How does a small protein grip a surface where opposite charges sit side by side among greasy side chains? Burying a charge costs it its water, and a group that attracts one neighbour may repel the next. The site here, mostly loops with a few strand residues, belongs to a Bacteroidales acyltransferase (possibly one domain of it), and the binder is a nanobody. All structures and outcomes are computed predictions, untested by experiment.

Target: MKLYQYIKPFFTSYLLNYFISYIPFWGVRKFFYKIVGIHLDTRSILDMGCYFIAPHKLTIGKYTHINRKCMLDARGYIKIGNNVSISHQVTLCSASHDFQSPTFDYISAPIIIEDNVWIGLNATILQGVTIREGCIIAAGSIVTKETEPYGVYAGIPAKKISTRNKNIQYNCTKFAYYRNFRKPYFK

Starting nanobody: QVQLVESGGGSVQAGGSLRLSCAASGVTSGIYPMGWFRQAPGKQREFVAAIKVSSGRTYYADSVKGRFTITRDNAKNTMYLQMDSLKPEDTAVYYCNAYIFDSDRLIEKYWGQGTQVTVSS

Backbone model:
């Protein structure tokens, strides 16, 4: 059994999640996120305190803002599209176990969050869920099933309660730059 | 070079049936999820059906529930849409959609070129 198979994940887990994620300067935090393998467009922003599992299986498009202290478990892969707003303390968990398995079999399935989705604070997205374009997920919801485009979903488990206006004219990253010390002091 | 190729479209009388196929080629890993969308002339593209690879769970738009059935052959990377009790309002170009593992980008969204379905009254 090769030593690097134990040291690399252990070191990455501590360094990434308890040090790198708390560096206040976004440029520096972003640099290390790319080194650990997050497929991150440079025009997107992750706020401080996010926790990652399998960061090399995480893809984030452009103009996406992920707020403080989100849990991003990408063991089953996570693809986040463009102009996605993910509020505080959202959990994306792409791995689980089969409750019907007598041997507690591991399962994973990708979480896909399409463009212009807005996920409210403290929501949870489970493995294999696709959140279709333009959806809103209400705060505190648990999403267990694929959504319809531009739907508004709420509850535990989340159900469609309304439809969103399709005319999206905002950029999620516009105000995040001020909170993340985007530019070096000497500039 | 990942491709999605639809087939099985055509013309049929109201009440008839058609079976659409969507074959994925150039795939070196899994496909998640797969689905069908349609677009009638002058209308926005709308969701029809989807299937989750891992569980086989299916999902349908209300307008097609009970008439359309989506299935998948994992060994052939092929998805099927059985369309029964067809109505003139089902006339549209049908598009296959899938998220496919791409070695350069992990998971990318792919669309087929579309197949025409015409239902005459």
């Amino acid at each position: 059994m090769k030593l690097y198979q134990y040291i690399k994940p252990f070191f990455t887990s501590y360094l990434l999640n308890y040090f790198i994620s708390y560096i206040p300067f976004w440029g520096v935090r972003k640099f290390f996120y790319k080194i650990v393998g997050i497929h991150l467009d440079t025009r997107s922003i992750l706020d401080m305190g996010c926790y990652f599992i399998a960061p090399h299986k995480l893809t984030i498009g452009k103009y996406t803002h992920i707020n403080r202290k989100c849990m991003l478990d990408a063991r089953g892969y996570i693809k986040i599209g463009n102009n996605v707003s993910i509020s505080h303390q959202v959990t994306l968990c792409s791995a689980s176990h089969d409750f019907q398995s007598p041997t507690f079999d591991y399962i994973s399935a990708p979480i896909i969050i399409e463009d212009n989705v807005w996920i409210g604070l403290n929501a949870t997205i489970l493995q294999g869920v696709t959140i279709r374009e333009g959806c809103i997920i209400a705060a505190g919801s648990i999403v267990t099933k694929e959504t319809e485009p531009y739907g508004v979903y709420a509850g535990i488990p989340a159900k469609k309660i309304s439809t969103r206006n399709k005319n999206i004219q905002y950029n999620c990253t516009k105000f995040a730059y001020y909170r993340n010390f985007r530019k070096p002091y000497f500039k | 070079q990942v491709q999605l190729v639809e087939s099985g479209g055509g013309s049929v009388q109201a009440g008839g049936s058609l079976r659409l196929s969507c074959a994925a080629s150039g795939v070196t890993s899994g496909i998640y999820p797969m689905g069908w969308f349609r677009q009638a002339p002058g209308k926005q593209r709308e969701f029809v059906a989807a299937i989750k690879v891992s569980s086989g769970r299916t999902y349908y738009a209300d307008s097609v529930k009970g008439r359309f059935t989506i299935t998948r052959d994992n060994a052939k990377n092929t998805m099927y849409l059985q369309m029964d009790s067809l109505k003139p309002e089902d006339t549209a170009v049908y598009y296959c959609n899938a998220y496919i593992f791409d070695s350069d980008r992990l998971i990318e969204k792919y669309w087929g070129q579309g197949t025409q379905v015409t239902v005459s009254s």

Numbering is sequential along each chain, not by an antibody scheme. Edits are always to the binder, whose binding loops are CDR1, CDR2 and CDR3. The starting nanobody, which has no reliable pose on the target, is the first working design.

## Design 1

Is the Ala50→Asn variant worse at binding than the working design? No, they are predicted to be comparable. The new CDR2 amide rests against target Glu146 and hydrogen-bonds to it, without evident benefit. Ala50 stays.

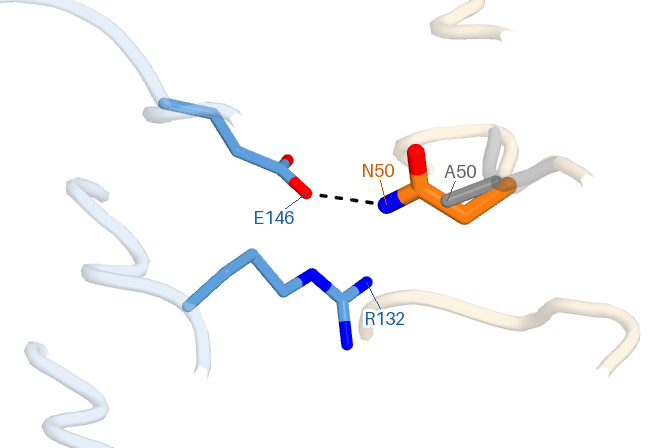
Ala50→Asn near target Arg132 and Glu146, with the old side chain gray, the new orange and target residues blue. Only one of the repeated predictions is pictured each time, with dashes for its possible hydrogen bonds; a bond that most other predictions lack is treated as absent in the text.

## Design 2

Were the binder to carry Tyr32→Met/Asn97→His, how would it fare? Likely worse. With no dependable pose before or after these CDR1 and CDR3 edits, contacts cannot say why. Both are dropped.

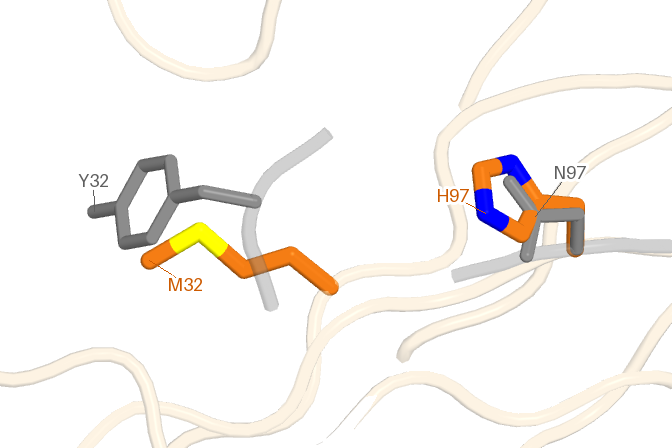
Tyr32→Met/Asn97→His, with no target residue close enough to draw.

## Design 3

What does Lys109→His do to binding? It is predicted to reduce it. Histidine makes this CDR3 position shorter and mostly uncharged, but the pose is too uncertain to assign a cause. Lys109 stays.

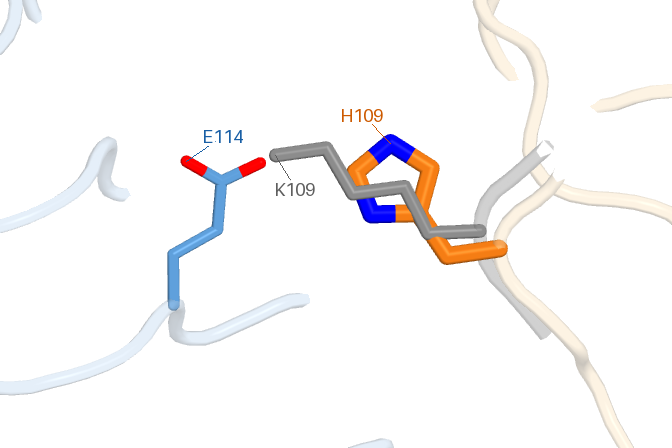
Lys109→His near target Glu114.

## Design 4

Does Pro33→Glu bind worse than the working design? No, it is predicted to be far better, and is kept. A credible pose emerges, with CDR1's Glu33 forming a salt bridge to target Arg132. That pairing plausibly anchors the binder, despite the nearby like charges of target Glu114 and Glu146.

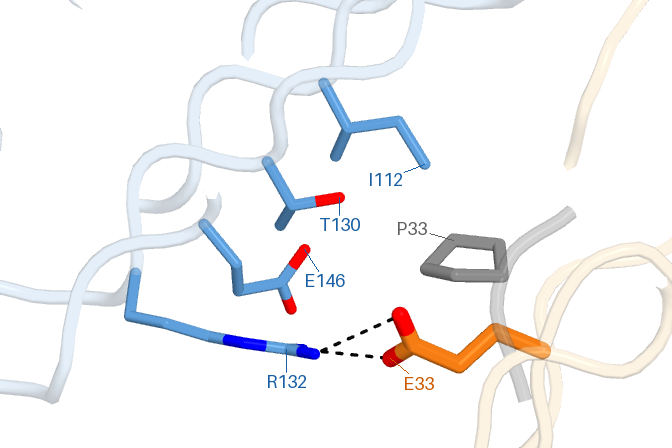
Pro33→Glu beside target Thr130, Arg132 and Glu146.

## Design 5

How would a binder with Tyr32→Arg fare? Likely worse, so Tyr32 stays. Its ring lies against target Pro110 and Ile112, whereas arginine reaches only Pro110. Binder Phe101 also loses Pro110. Despite new hydrogen bonds elsewhere, this nonpolar patch seems to prefer a ring to a charge.

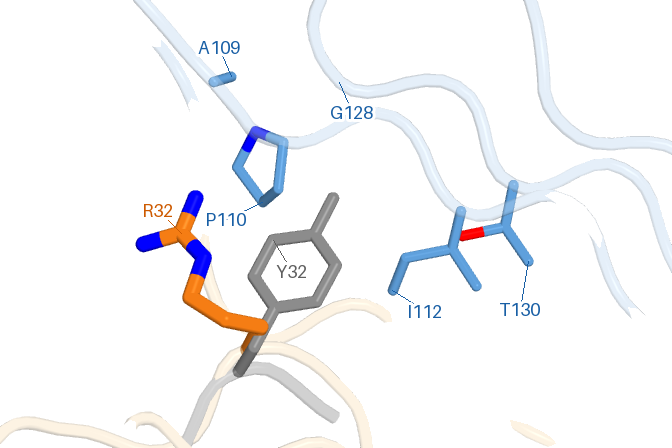
Tyr32→Arg near target Pro110 and Ile112.

## Design 6

What follows for binding from Phe101→Leu? No appreciable change is predicted, and the edit is set aside. In CDR3, phenylalanine touches target Tyr77 and Pro110, while leucine keeps only Tyr77. An aromatic ring appears dispensable here.

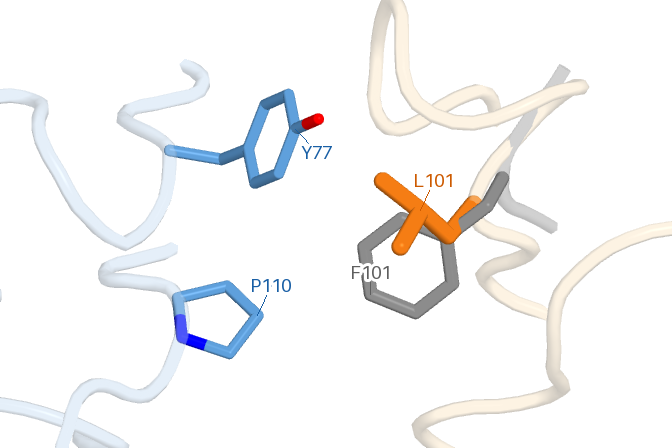
Phe101→Leu beside target Tyr77 and Pro110.

## Design 7

Is Lys52→Leu a weaker binder? No, the two are comparable in prediction, and Lys52 stays. Leucine gives up this CDR2 lysine's hydrogen bond to target Thr130 and salt bridge to Glu146, making no steady contact. Removing a positive charge near target Arg132 may offset the loss.

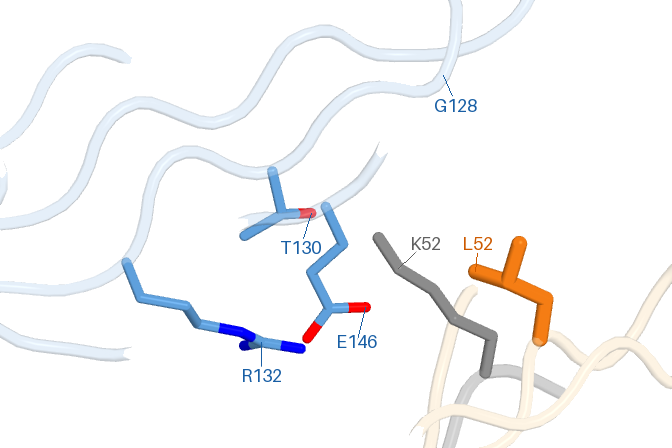
Lys52→Leu near target Thr130, Arg132 and Glu146.

## Design 8

With Leu106→Arg, how would the binder compare? Likely better, and the edit is kept. In CDR3, leucine leans on target His39 and Lys57; arginine retains only His39, and binder Arg105 loses its hold on target Tyr77. These contacts do not explain the gain.

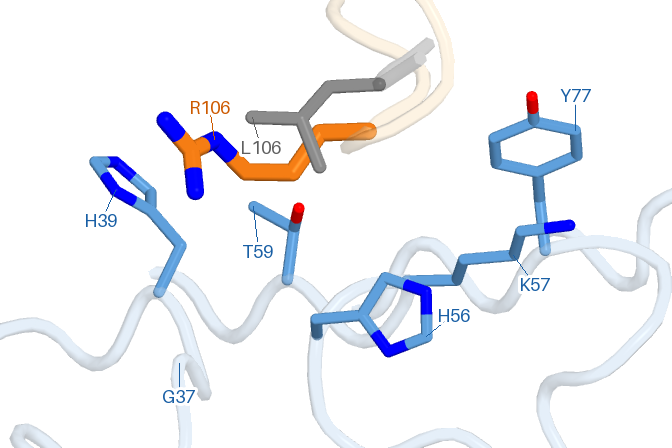
Leu106→Arg near target His39 and Lys57.

## Design 9

What is the effect of Ile107→Leu/Lys109→Arg? Enhanced binding is predicted, and both CDR3 edits carry forward. Leu107 preserves packing against target Tyr77, Lys79 and Pro110 and adds Ile112, while Arg109 inherits the salt bridge to target Glu114. Fuller nonpolar coverage may help, but neither edit is tested alone.

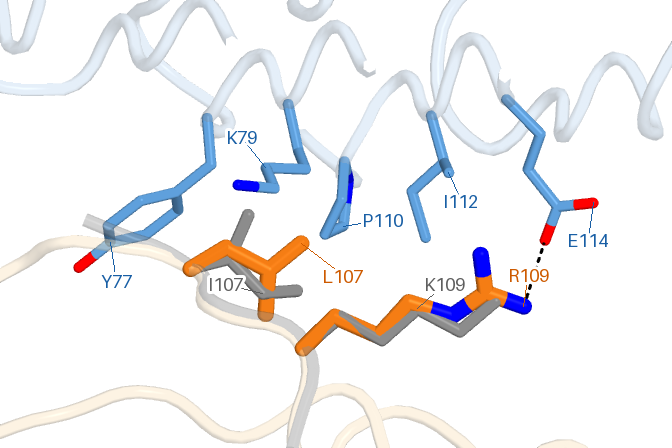
Ile107→Leu/Lys109→Arg facing target Tyr77, Pro110, Ile112 and Glu114.

## Design 10

Does Tyr59→Gln/Phe101→Val/Arg105→Lys bind worse? No, the prediction is better, and all three are kept. In CDR2, Gln59 trades packing on target Glu146 for hydrogen bonds to Arg132 and the Thr147 backbone. Val101 holds target Tyr77 but releases Pro110. Lys105 settles against target His56 and Lys57, which arginine only grazed. This design alone cannot apportion the credit.

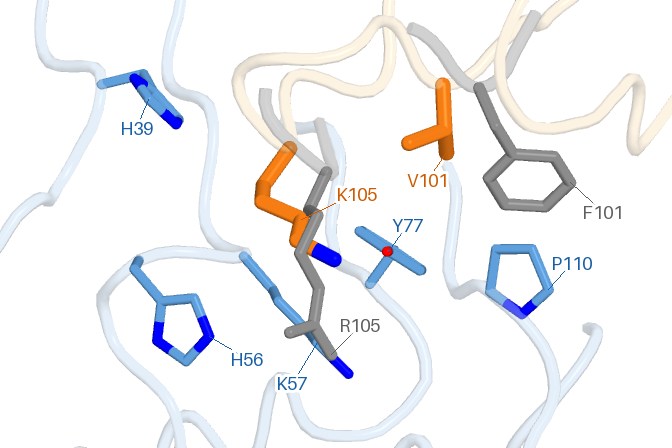
Phe101→Val and Arg105→Lys near target His56, Lys57 and Tyr77.

## Design 11

Were the binder given Tyr99→Pro, how would it do? Likely worse, so Tyr99 stays. This CDR3 tyrosine covers target Ile112 and Glu114 and hydrogen-bonds to the latter; proline keeps only Ile112. Binder Leu107 also loses its backbone hydrogen bond to target Thr59, perhaps because proline reshapes the loop.

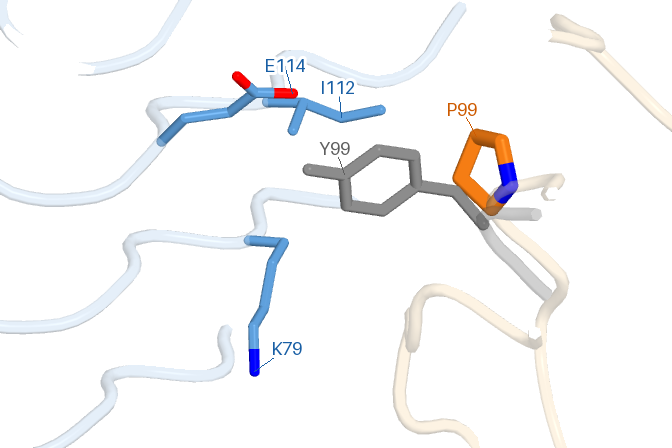
Tyr99→Pro beside target Ile112 and Glu114.

## Design 12

What does Arg57→Leu mean for binding? It is predicted to be essentially unaltered, and Arg57 stays. The CDR2 salt bridge to target Glu146 gives way to a glancing touch. That bridge may be expendable because binder Lys52 also pairs with Glu146.

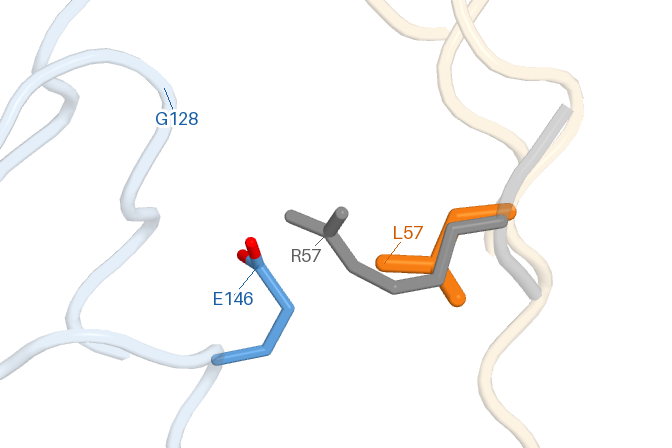
Arg57→Leu near target Gly128 and Glu146.

## Design 13

Is the Gln59→Tyr variant worse at binding? Yes, it is predicted to be worse, and Gln59 stays. Tyrosine rests on target Glu146 instead of hydrogen-bonding to Arg132 and the Thr147 backbone, and binder Arg57 loses its salt bridge. This lone reversal suggests that glutamine contributes to the gain in design 10.

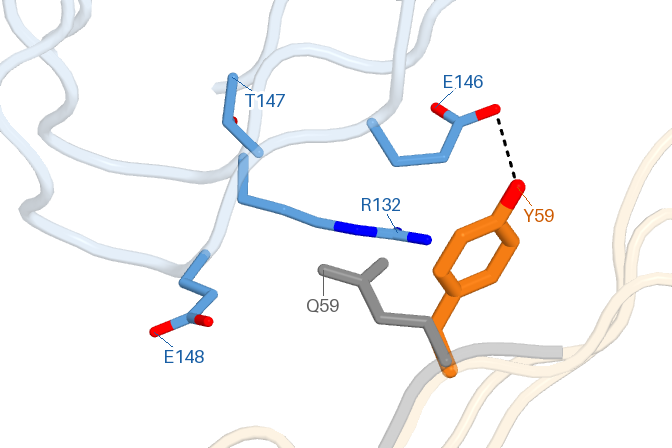
Gln59→Tyr among target Arg132, Glu146 and Thr147.

## Design 14

How would Lys52→Arg/Arg106→His/Glu108→Val fare? Likely worse, and none is kept. Arg52 still hydrogen-bonds to target Gly128 and Thr130 but loses the Glu146 salt bridge. His106 touches target His39 without the hydrogen bond that Arg106 makes in the working design. In CDR3, Val108 cannot replace glutamate's salt bridge to target Lys79. Any of these polar losses could matter.

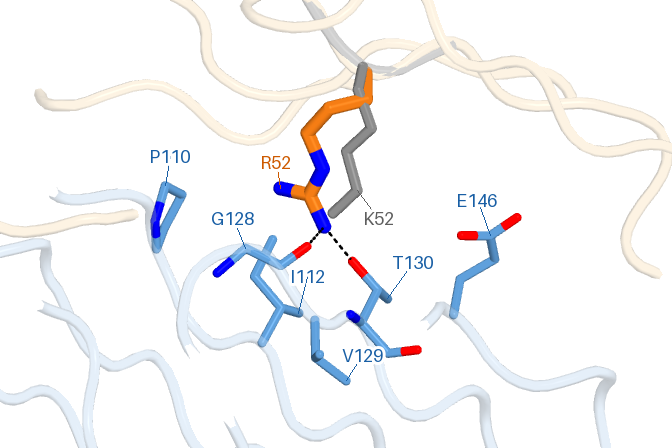
Lys52→Arg near target Gly128, Thr130 and Glu146.

## Design 15

How does Asp104→Phe/Arg109→Lys affect binding? The prediction is about the same, so neither CDR3 edit is adopted. Position 104 hydrogen-bonds to target His39 through its backbone, which phenylalanine can do too. Lysine, like arginine, supplies a positive partner for target Glu114.

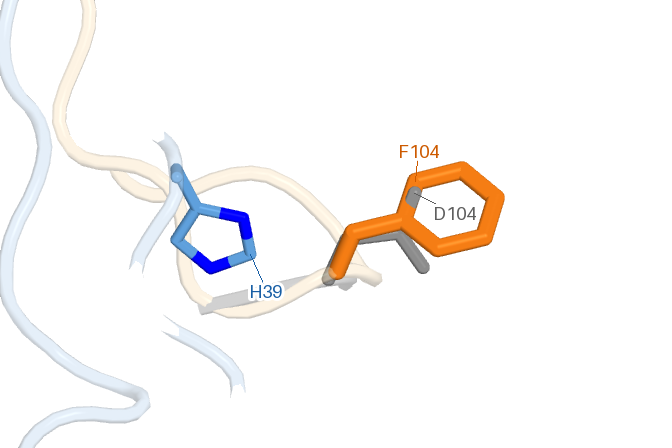
Asp104→Phe beside target His39.

## Design 16

Does Ala50→Arg/Tyr99→Arg/Leu107→Val bind worse? Yes, far worse by prediction, and all three are dropped. No reliable pose remains. Ala50 lies just within reach of target Arg132, so arginine there might be repelled, while the other edits replace the residues covering target Ile112, Tyr77 and Pro110. The damage cannot be pinned on one edit.

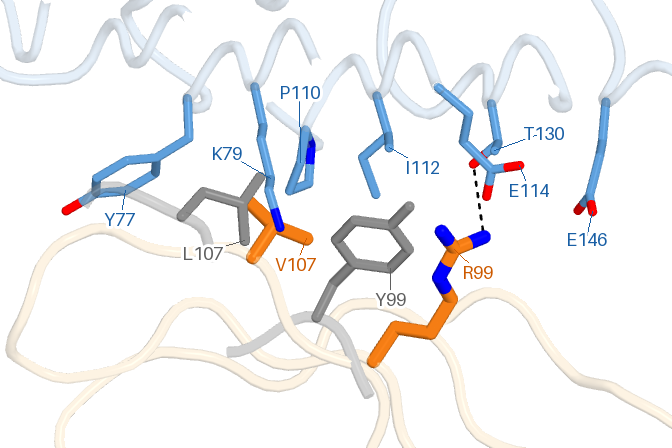
Tyr99→Arg and Leu107→Val near target Tyr77, Pro110, Ile112 and Glu114.

## Design 17

Were the binder to carry Glu33→Gly, how would it compare? Likely worse, so Glu33 stays. Glycine forfeits the salt bridge to target Arg132 and a hydrogen bond to Thr130, and framework Phe47 of the binder loses contact with Arg132. The earlier gain therefore seems to involve glutamate itself, beyond the removal of proline.

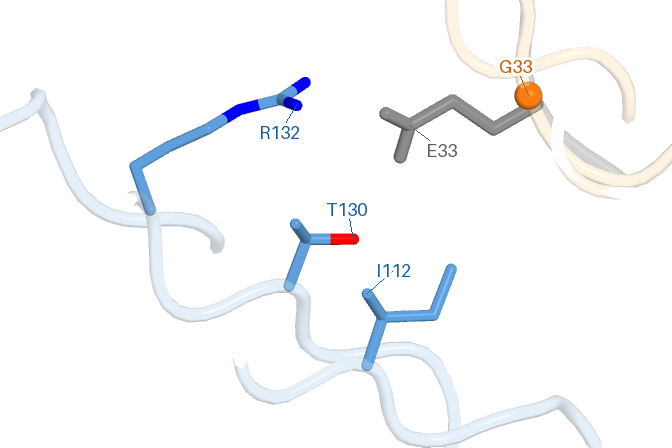
Glu33→Gly near target Thr130 and Arg132.

## Design 18

What comes of Tyr32→Asp/Gln59→Leu? Reduced binding is predicted, and both are discarded. Asp32 keeps target Pro110 but loses Tyr77, which Tyr32 touches in the working design. Leu59 rests against target Arg132 and Glu148 without glutamine's hydrogen bonds, and binder Lys52 loses its salt bridge. Either edit could be responsible.

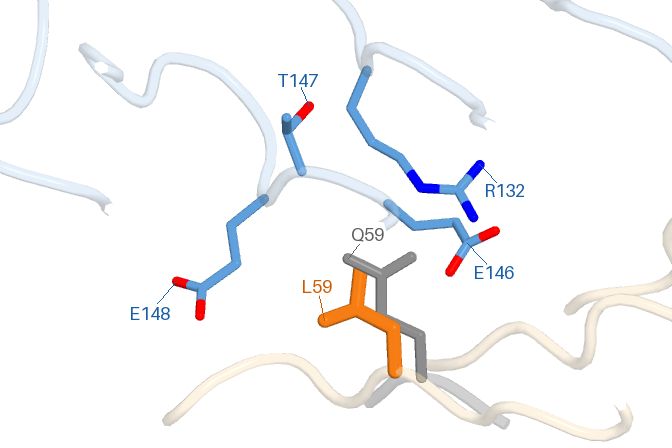
Gln59→Leu near target Arg132, Thr147 and Glu148.

## What the target wants

The best overall is design 10, carrying Pro33→Glu/Tyr59→Gln/Phe101→Val/Arg105→Lys/Leu106→Arg/Ile107→Leu/Lys109→Arg. It has a confidently modelled interface and is predicted to bind far better than the start.

Final nanobody: QVQLVESGGGSVQAGGSLRLSCAASGVTSGIYEMGWFRQAPGKQREFVAAIKVSSGRTQYADSVKGRFTITRDNAKNTMYLQMDSLKPEDTAVYYCNAYIVDSDKRLERYWGQGTQVTVSS

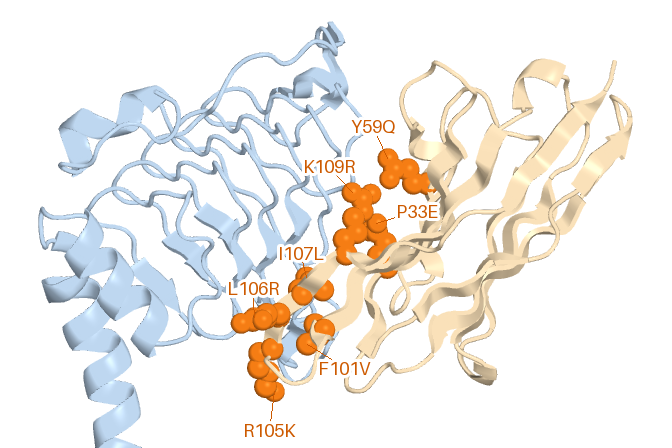
The final complex, with the target pale blue, the binder pale orange and side chains that differ from the start as orange spheres.

The predictions favor polar partners for target Arg132: an acid at binder position 33, and a glutamine at 59 that also reaches the target backbone. Over the target's Tyr77, Pro110 and Ile112, they favor tyrosines at binder positions 32 and 99, with leucine at 107 in the best design. Around that patch, binder Arg106 meets target His39, binder Glu108 pairs with target Lys79, and arginine or lysine at 109 pairs with target Glu114.

Binder positions 101 and 104 look tolerant, and either positive charge facing target Glu146, at 52 or 57, appears individually expendable. The predictions argue against a charge at 32, glycine or proline at 33, tyrosine or leucine in place of Gln59, proline at 99, and stripping several polar or packing contacts at once.